# A nanobody against a putative pyridoxamine 5'-phosphate oxidase domain

The starting design was a nanobody (VHH) modelled against a pyridoxamine 5'-phosphate oxidase putative domain-containing protein from an Anaerolineaceae bacterium.

Target: MSQSLSNSSIQDSLKYINVETYRRSGDGVQTPVWFVSSGGVYFILTRGDSGKVKRLHHNQAMKVAPCKMDGEVIGDWFEAEGTFVESEESVKAIKGLFDEKYGPLSRITNLFSRLQRKKRVFIKVTPKKL

Starting nanobody: QVQLQESGGGLVQAGGSLRLSCAASGTTYRIINMGWYRQAPGKERELVAGIFNGRIIIYADSVKGRFTISRDNAKNTVYLQMNSLKPEDTAVYYCAVLVTSAKYYELYQEYWGQGTQVTVSS

Structure prediction before any mutation:
């Protein structure tokens, strides 16, 4: 039985993926994030001042797996690369995907999340191979 | 996975009282907001009363002085005491909670009850 390539298909109905990004030492750090899937790639939304953003500026390699909100992995890891989304056109389109998946939030979440807002960035996650 | 158990709805005459309960279970996450929303036919769901960030209480203007929200932290249960009920309080009442991971606080998840009907006859 050969699963030679990791399963890189994560259902968009899931809410979180765990991403492993790497320190300069090579040590991996796993953090759960919100994501959307589109066209064979994924996009993640995270704080711009996070450790994972700093690590990805240094090394774009990553591993990805579906997970629960607390980071508990519930599926297979696969290799990917993370690149930052910078053009205004791409940011607008990707924000639209996140708004569709996560944006029609209840009024209860809307009230609390306004108090917790931080500058966010989008990262394009491209599975490395078949 | 959070389970919400709602109870206390029903039919009551105008001027009467009902007490709604909502018990949350099945989570290791922190519950940071609990509250009640309602939706009448043809209208959008609206906040009735909520306890936010563990201590901030907010009421809709239409229910101030008549409704009281409270909670029992040991049971993860929120209550809504509804007094002096009016026909315009008729709606499906939904319990809602917001949870967050203590480790990854930028992520959150909302959960909603299935709703309980409150009908106030004149």
């Amino acid at each position: 039985m050969s699963q030679s390539l990791s399963n890189s298909s994560i259902q968009d109905s899931l809410k979180y993926i765990n991403v492993e990004t790497y320190r300069r030492s090579g040590d991996g750090v796993q953090t759960p994030v919100w994501f959307v899937s589109s066209g064979g790639v994924y996009f993640i939304l995270t704080r711009g001042d996070s450790g994972k953003v700093k690590r990805l500026h240094h090394n774009q390699a990553m591993k990805v797996a579906p997970c629960k909100m607390d980071g508990e992995v519930i599926g297979d890891w696969f290799e990917a690369e993370g690149t930052f989304v910078e053009s205004e056109e791409s940011v607008k389109a990707i924000k639209g995907l996140f708004d569709e998946k996560y944006g029609p939030l209840s009024r209860i979440t809307n009230l609390f999340s306004r108090l917790q807002r931080k500058k966010r960035v989008f990262i394009k996650v491209t599975p490395k191979k078949l | 996975q959070v389970q919400l158990q709602e109870s206390g709805g029903g039919l009551v005459q105008a001027g009467g009282s009902l007490r709604l309960s909502c018990a949350a279970s099945g989570t290791t996450y922190r519950i940071i907001n609990m509250g009640w929303y309602r939706q009448a036919p043809g209208k959008e769901r609206e906040l009735v009363a909520g306890i936010f960030n563990g201590r901030i209480i907010i009421y809709a203007d239409s229910v101030k002085g008549r409704f009281t929200i409270s909670r029992d932290n040991a049971k993860n249960t929120v209550y809504l005491q509804m007094n002096s009920l009016k026909p315009e309080d008729t709606a499906v009442y939904y319990c809602a909670v917001l949870v967050t991971s203590a480790k990854y606080y930028e992520l959150y998840q909302e959960y909603w009850g299935q709703g309980t009907q409150v009908t106030v006859s004149s």

Numbering runs sequentially along each chain, with no antibody scheme. All structures and binding outcomes here were computed, not measured.

The binder covered two patches. Its CDR1, CDR2 and framework, with part of CDR3, lay against a helical stretch of the target around I108 and F112. Binder Y104 and L107, in CDR3, reached the strand and loop residues around target P32 and M69. Each trial mutated the template, meaning the best design so far.

## CDR3 and the CDR2 face

With L107M/E110L, predicted binding came out stronger than for the starting design. Binder M107 kept leucine's contacts with target Y16, P32, V33 and M69, but not W34. Binder E110 had rested on target T109, whereas L110 met P104, L105 and I108, nonpolar partners that plausibly suited it. Elsewhere, binder I58 gained target L115 and binder Y37 lost a hydrogen bond. Neither mutation could take sole credit, and both entered the template.

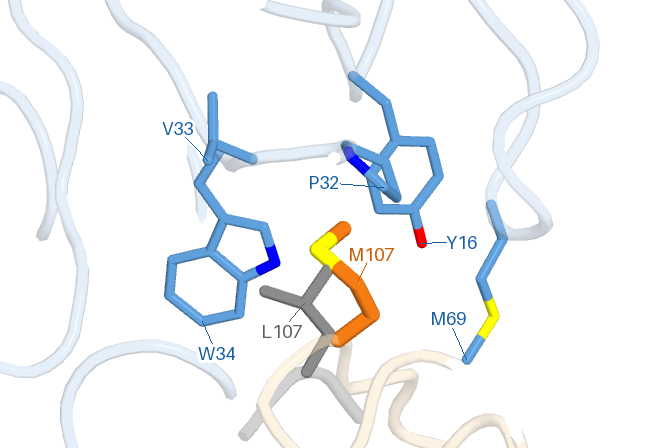
L107M beside target Y16, P32, V33, W34 and M69, with the old side chain gray, the new one orange and the target blue. Dashes in these pictures mark polar contacts in a single prediction; only those that persist from model to model count as bonds in the text.

For V99G, the prediction was that binding fell sharply. This CDR3 valine had only grazed target M69, yet the variant had no reliable pose. Contacts did not explain the loss, though glycine may have made the loop too flexible.

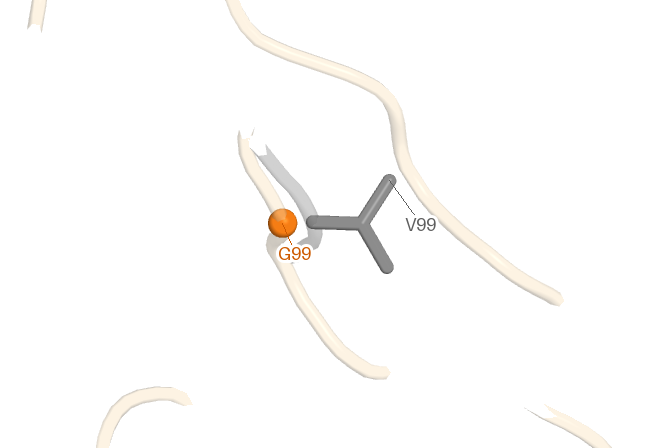
V99G, with no target residue near enough to draw.

F52Y/I58F, in CDR2, seemed not to matter for predicted binding. Binder F52 had lain against target L111, F112 and L115; tyrosine kept F112 and hydrogen-bonded to Q116. Position 58 lost target L115, while binder I57 and L98 picked up F112. Gains and losses may have cancelled, and the template stayed unchanged.

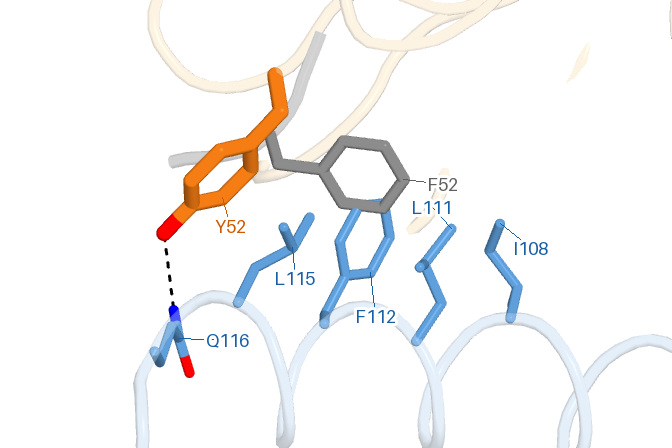
F52Y with target I108, L111, F112, L115 and Q116.

Variant Q109A behaved as a badly compromised binder in the model. The CDR3 glutamine had leaned on target M69, and with alanine no dependable pose emerged. A methyl group was probably too short to replace that contact.

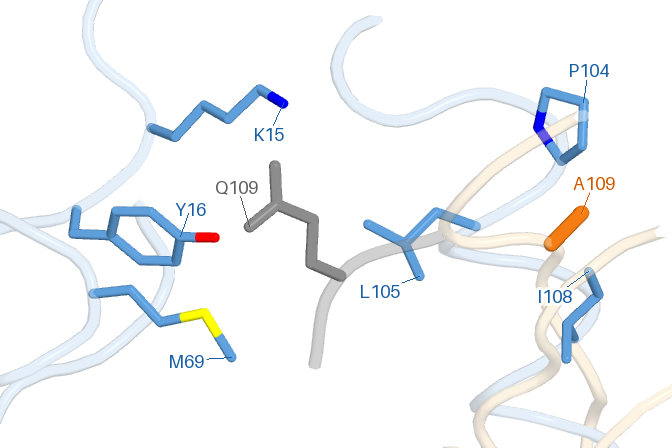
Q109A laid onto the template's pose, near target K15, Y16, M69 and L105.

With M107F, computed binding came out far weaker than for the template. Methionine had nestled among target Y16, P32, V33 and M69, but phenylalanine left the placement uncertain. Since leucine had also fitted, this pocket appeared to accept aliphatic chains more readily than a broad, rigid ring.

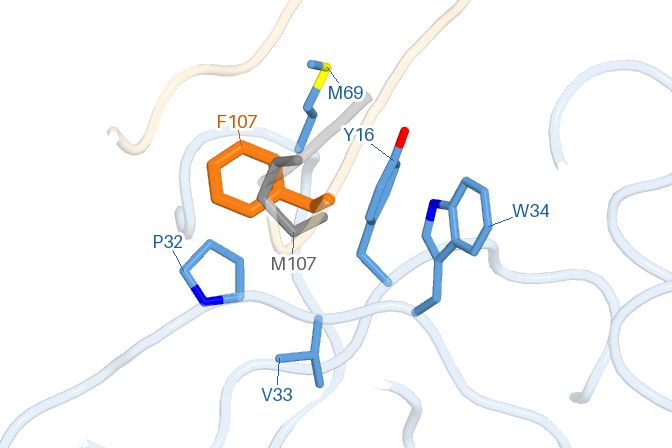
M107F among target Y16, P32, V33, W34 and M69.

## CDR1 and the target's helical patch

For R30S, predicted binding went up, and the mutation joined the template. Neither side chain at this CDR1 position held a steady target contact. Binder F52 gained target I108 while binder Y37 and L110 lost it, shifts that did not clearly explain the improvement.

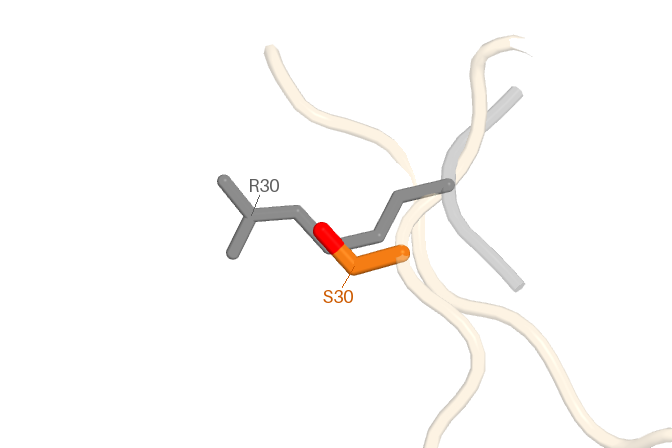
R30S, with no target residue close enough to show.

F52S/L110F seemed to hurt predicted binding severely, leaving no convincing pose. Binder F52 had spanned target I108, L111, F112 and L115, and binder L110 had covered P104 and L105. Serine removed a large hydrophobic surface and phenylalanine may have crowded its site, but their effects could not be separated.

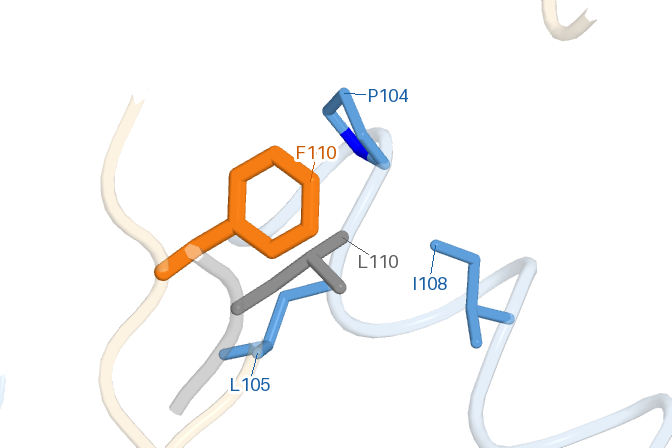
L110F next to target P104, L105 and I108.

Variant Y108S was modelled as a much poorer binder, without a trustworthy pose. This CDR3 tyrosine had linked target W34 to T109 and F112, joining the two patches. Serine retained a hydroxyl but presumably lacked the bulk to bridge them.

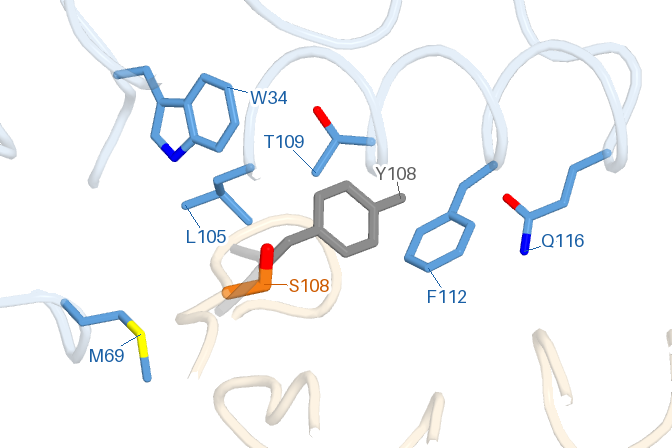
Y108S with target W34, M69, L105, T109 and F112.

With F52L, predicted binding came out far below the template's, and the pose became unreliable. Leucine was still hydrophobic, yet apparently could not replace the ring against target I108, L111, F112 and L115. Given that tyrosine had been tolerated alongside I58F, this position probably needed an aromatic side chain.

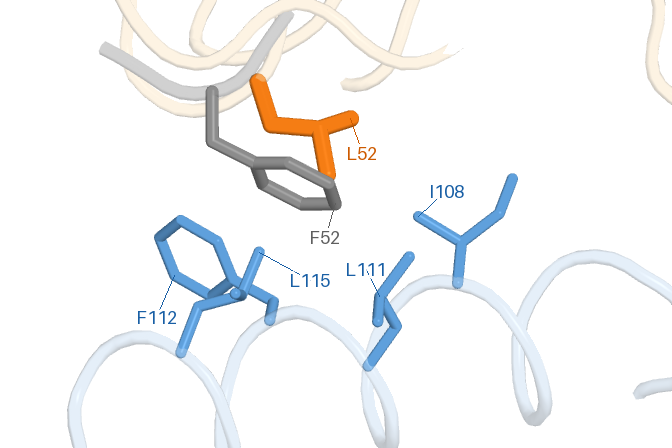
F52L facing target I108, L111, F112 and L115.

For L110E, computed binding dropped steeply, with no settled pose. Restoring the original glutamate replaced leucine's contact with target P104 and L105 by a charge poorly matched to them. The starting design had docked with glutamate here, so the penalty may have depended on the other mutations.

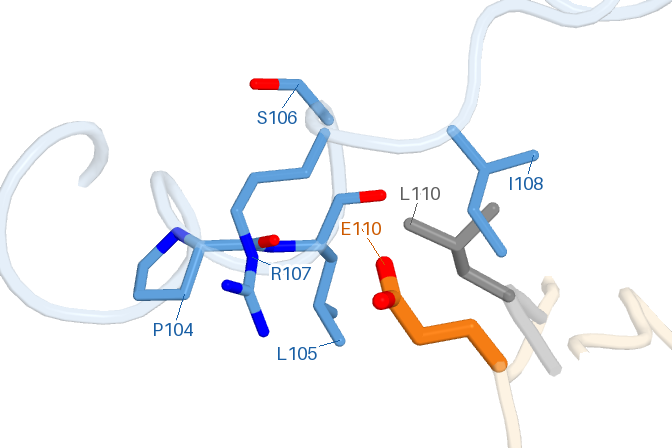
L110E beside target P104, L105, R107 and I108.

## CDR1 and the contact at target P32

I32D/Y104F seemed to hurt predicted binding greatly. In CDR1, aspartate lost isoleucine's contact with target F112, whereas F104 in CDR3 kept tyrosine's partners, target T31, P32 and D70. Binder F52 and L98 also lost helix contacts, despite new hydrogen bonds elsewhere. Putting a charge beside target F112 was the likelier cause, although neither mutation was tested alone.

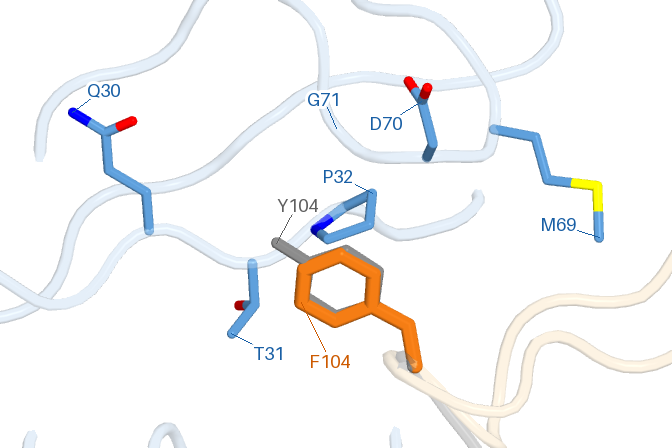
Y104F against target T31, P32 and D70.

Variant Y104N behaved as a severely weakened binder in the prediction. Tyrosine and phenylalanine had both lain against target T31, P32 and D70, but asparagine gave no credible pose. Aromatic rings stack well on proline, which suggested that the ring was the important feature.

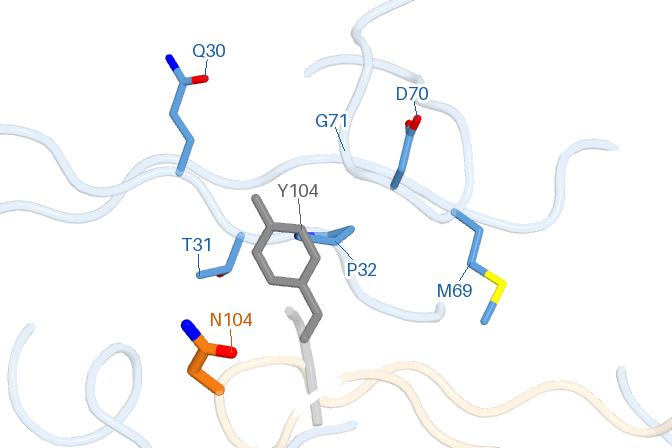
Y104N laid onto the template's pose, near target T31, P32 and D70.

With N33M, modelled binding came out stronger than for the template, and the mutation was kept. The CDR1 asparagine had scarcely reached target I108. Methionine packed against it, and the binder's framework L47 joined in. A longer, nonpolar chain probably covered this hydrophobic residue better.

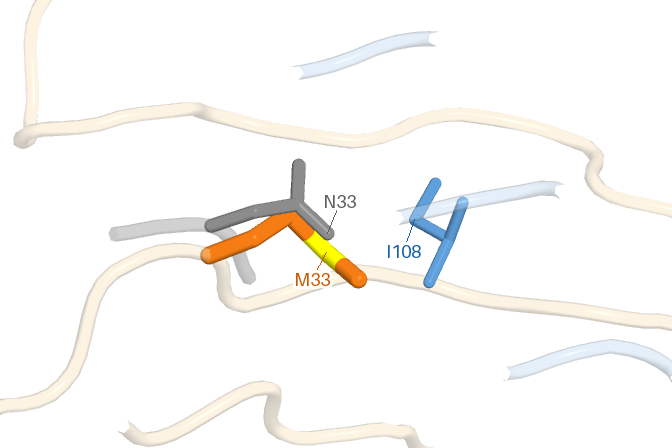
N33M beside target I108.

## The CDR2 edge and CDR3's polar residues

For I58S, predicted binding was far down. Serine lost isoleucine's hold on target L115, while binder F52 came off I108 and L111 and binder L47 off I108. New contacts from binder L98 and L110 did not compensate. Phenylalanine had also lost L115 without a net penalty, alongside F52Y, so nonpolar bulk supporting the CDR2 face may have mattered more than that one contact.

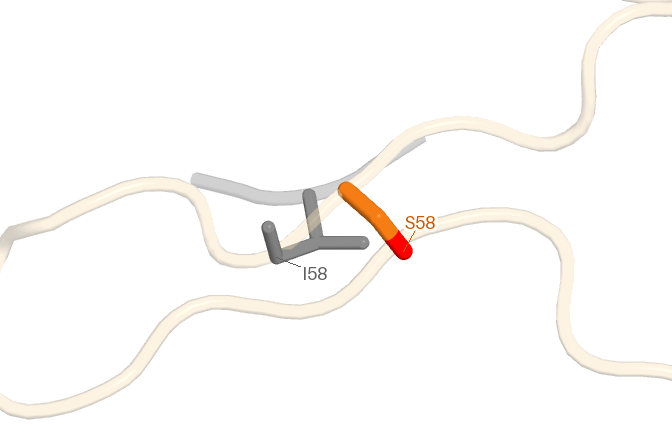
I58S with the template laid onto the new pose, and no target residue near enough to draw.

E106V/L110A seemed very damaging to predicted binding, and no clear pose remained. Binder E106 had hydrogen-bonded to target T46 and the R47 backbone and formed a salt bridge with target K52. Valine could make none of these side-chain bonds, and alanine offered little cover for target P104 and L105. Either loss, or both, could have been responsible.

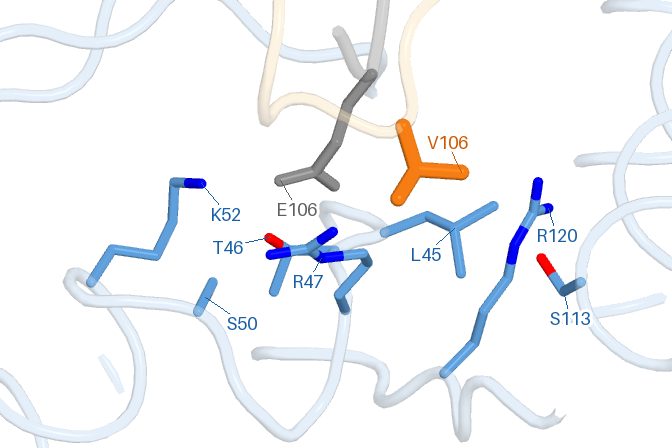
E106V near target T46, R47, S50 and K52.

Variant S101N was predicted to bind about as well as the template and was not adopted. Neither residue at this CDR3 position touched the target steadily, which probably explained the tolerance, although binder Y108 lost target W34.

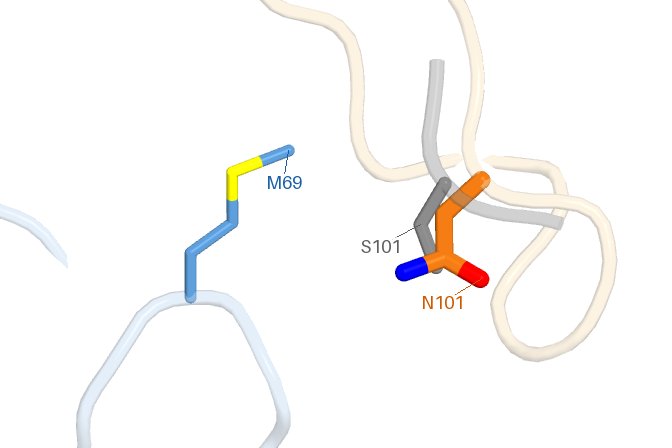
S101N near target M69.

## What the target wants

The best design carried R30S/N33M/L107M/E110L and was predicted to bind far better than the start, with a well-defined modelled interface.

Final nanobody: QVQLQESGGGLVQAGGSLRLSCAASGTTYSIIMMGWYRQAPGKERELVAGIFNGRIIIYADSVKGRFTISRDNAKNTVYLQMNSLKPEDTAVYYCAVLVTSAKYYEMYQLYWGQGTQVTVSS

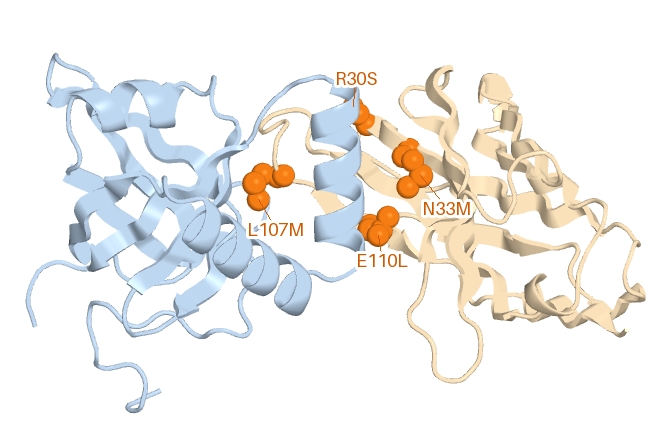
The final complex, with the target pale blue, the binder pale orange and the mutated side chains as orange spheres.

Along the target's helical patch, the predictions favored hydrophobic cover: an aromatic at binder position 52, methionine at 33 against target I108, and leucine at 110 against target P104 and L105. They also supported nonpolar bulk at 58 and, less certainly, at 32.

At the strand and loop patch, they favored a ring at binder 104, an aliphatic chain at 107, glutamine at 109 and tyrosine at 108 to bridge the patches. Binder E106 supplied a polar anchor to target T46, R47 and K52, though its contribution was never isolated.

The changes to avoid were shrinking these contact residues, placing charges against the hydrophobic patch, and putting a ring at 107 or glycine at 99. Serine was preferred to arginine at 30, for reasons the contacts left open.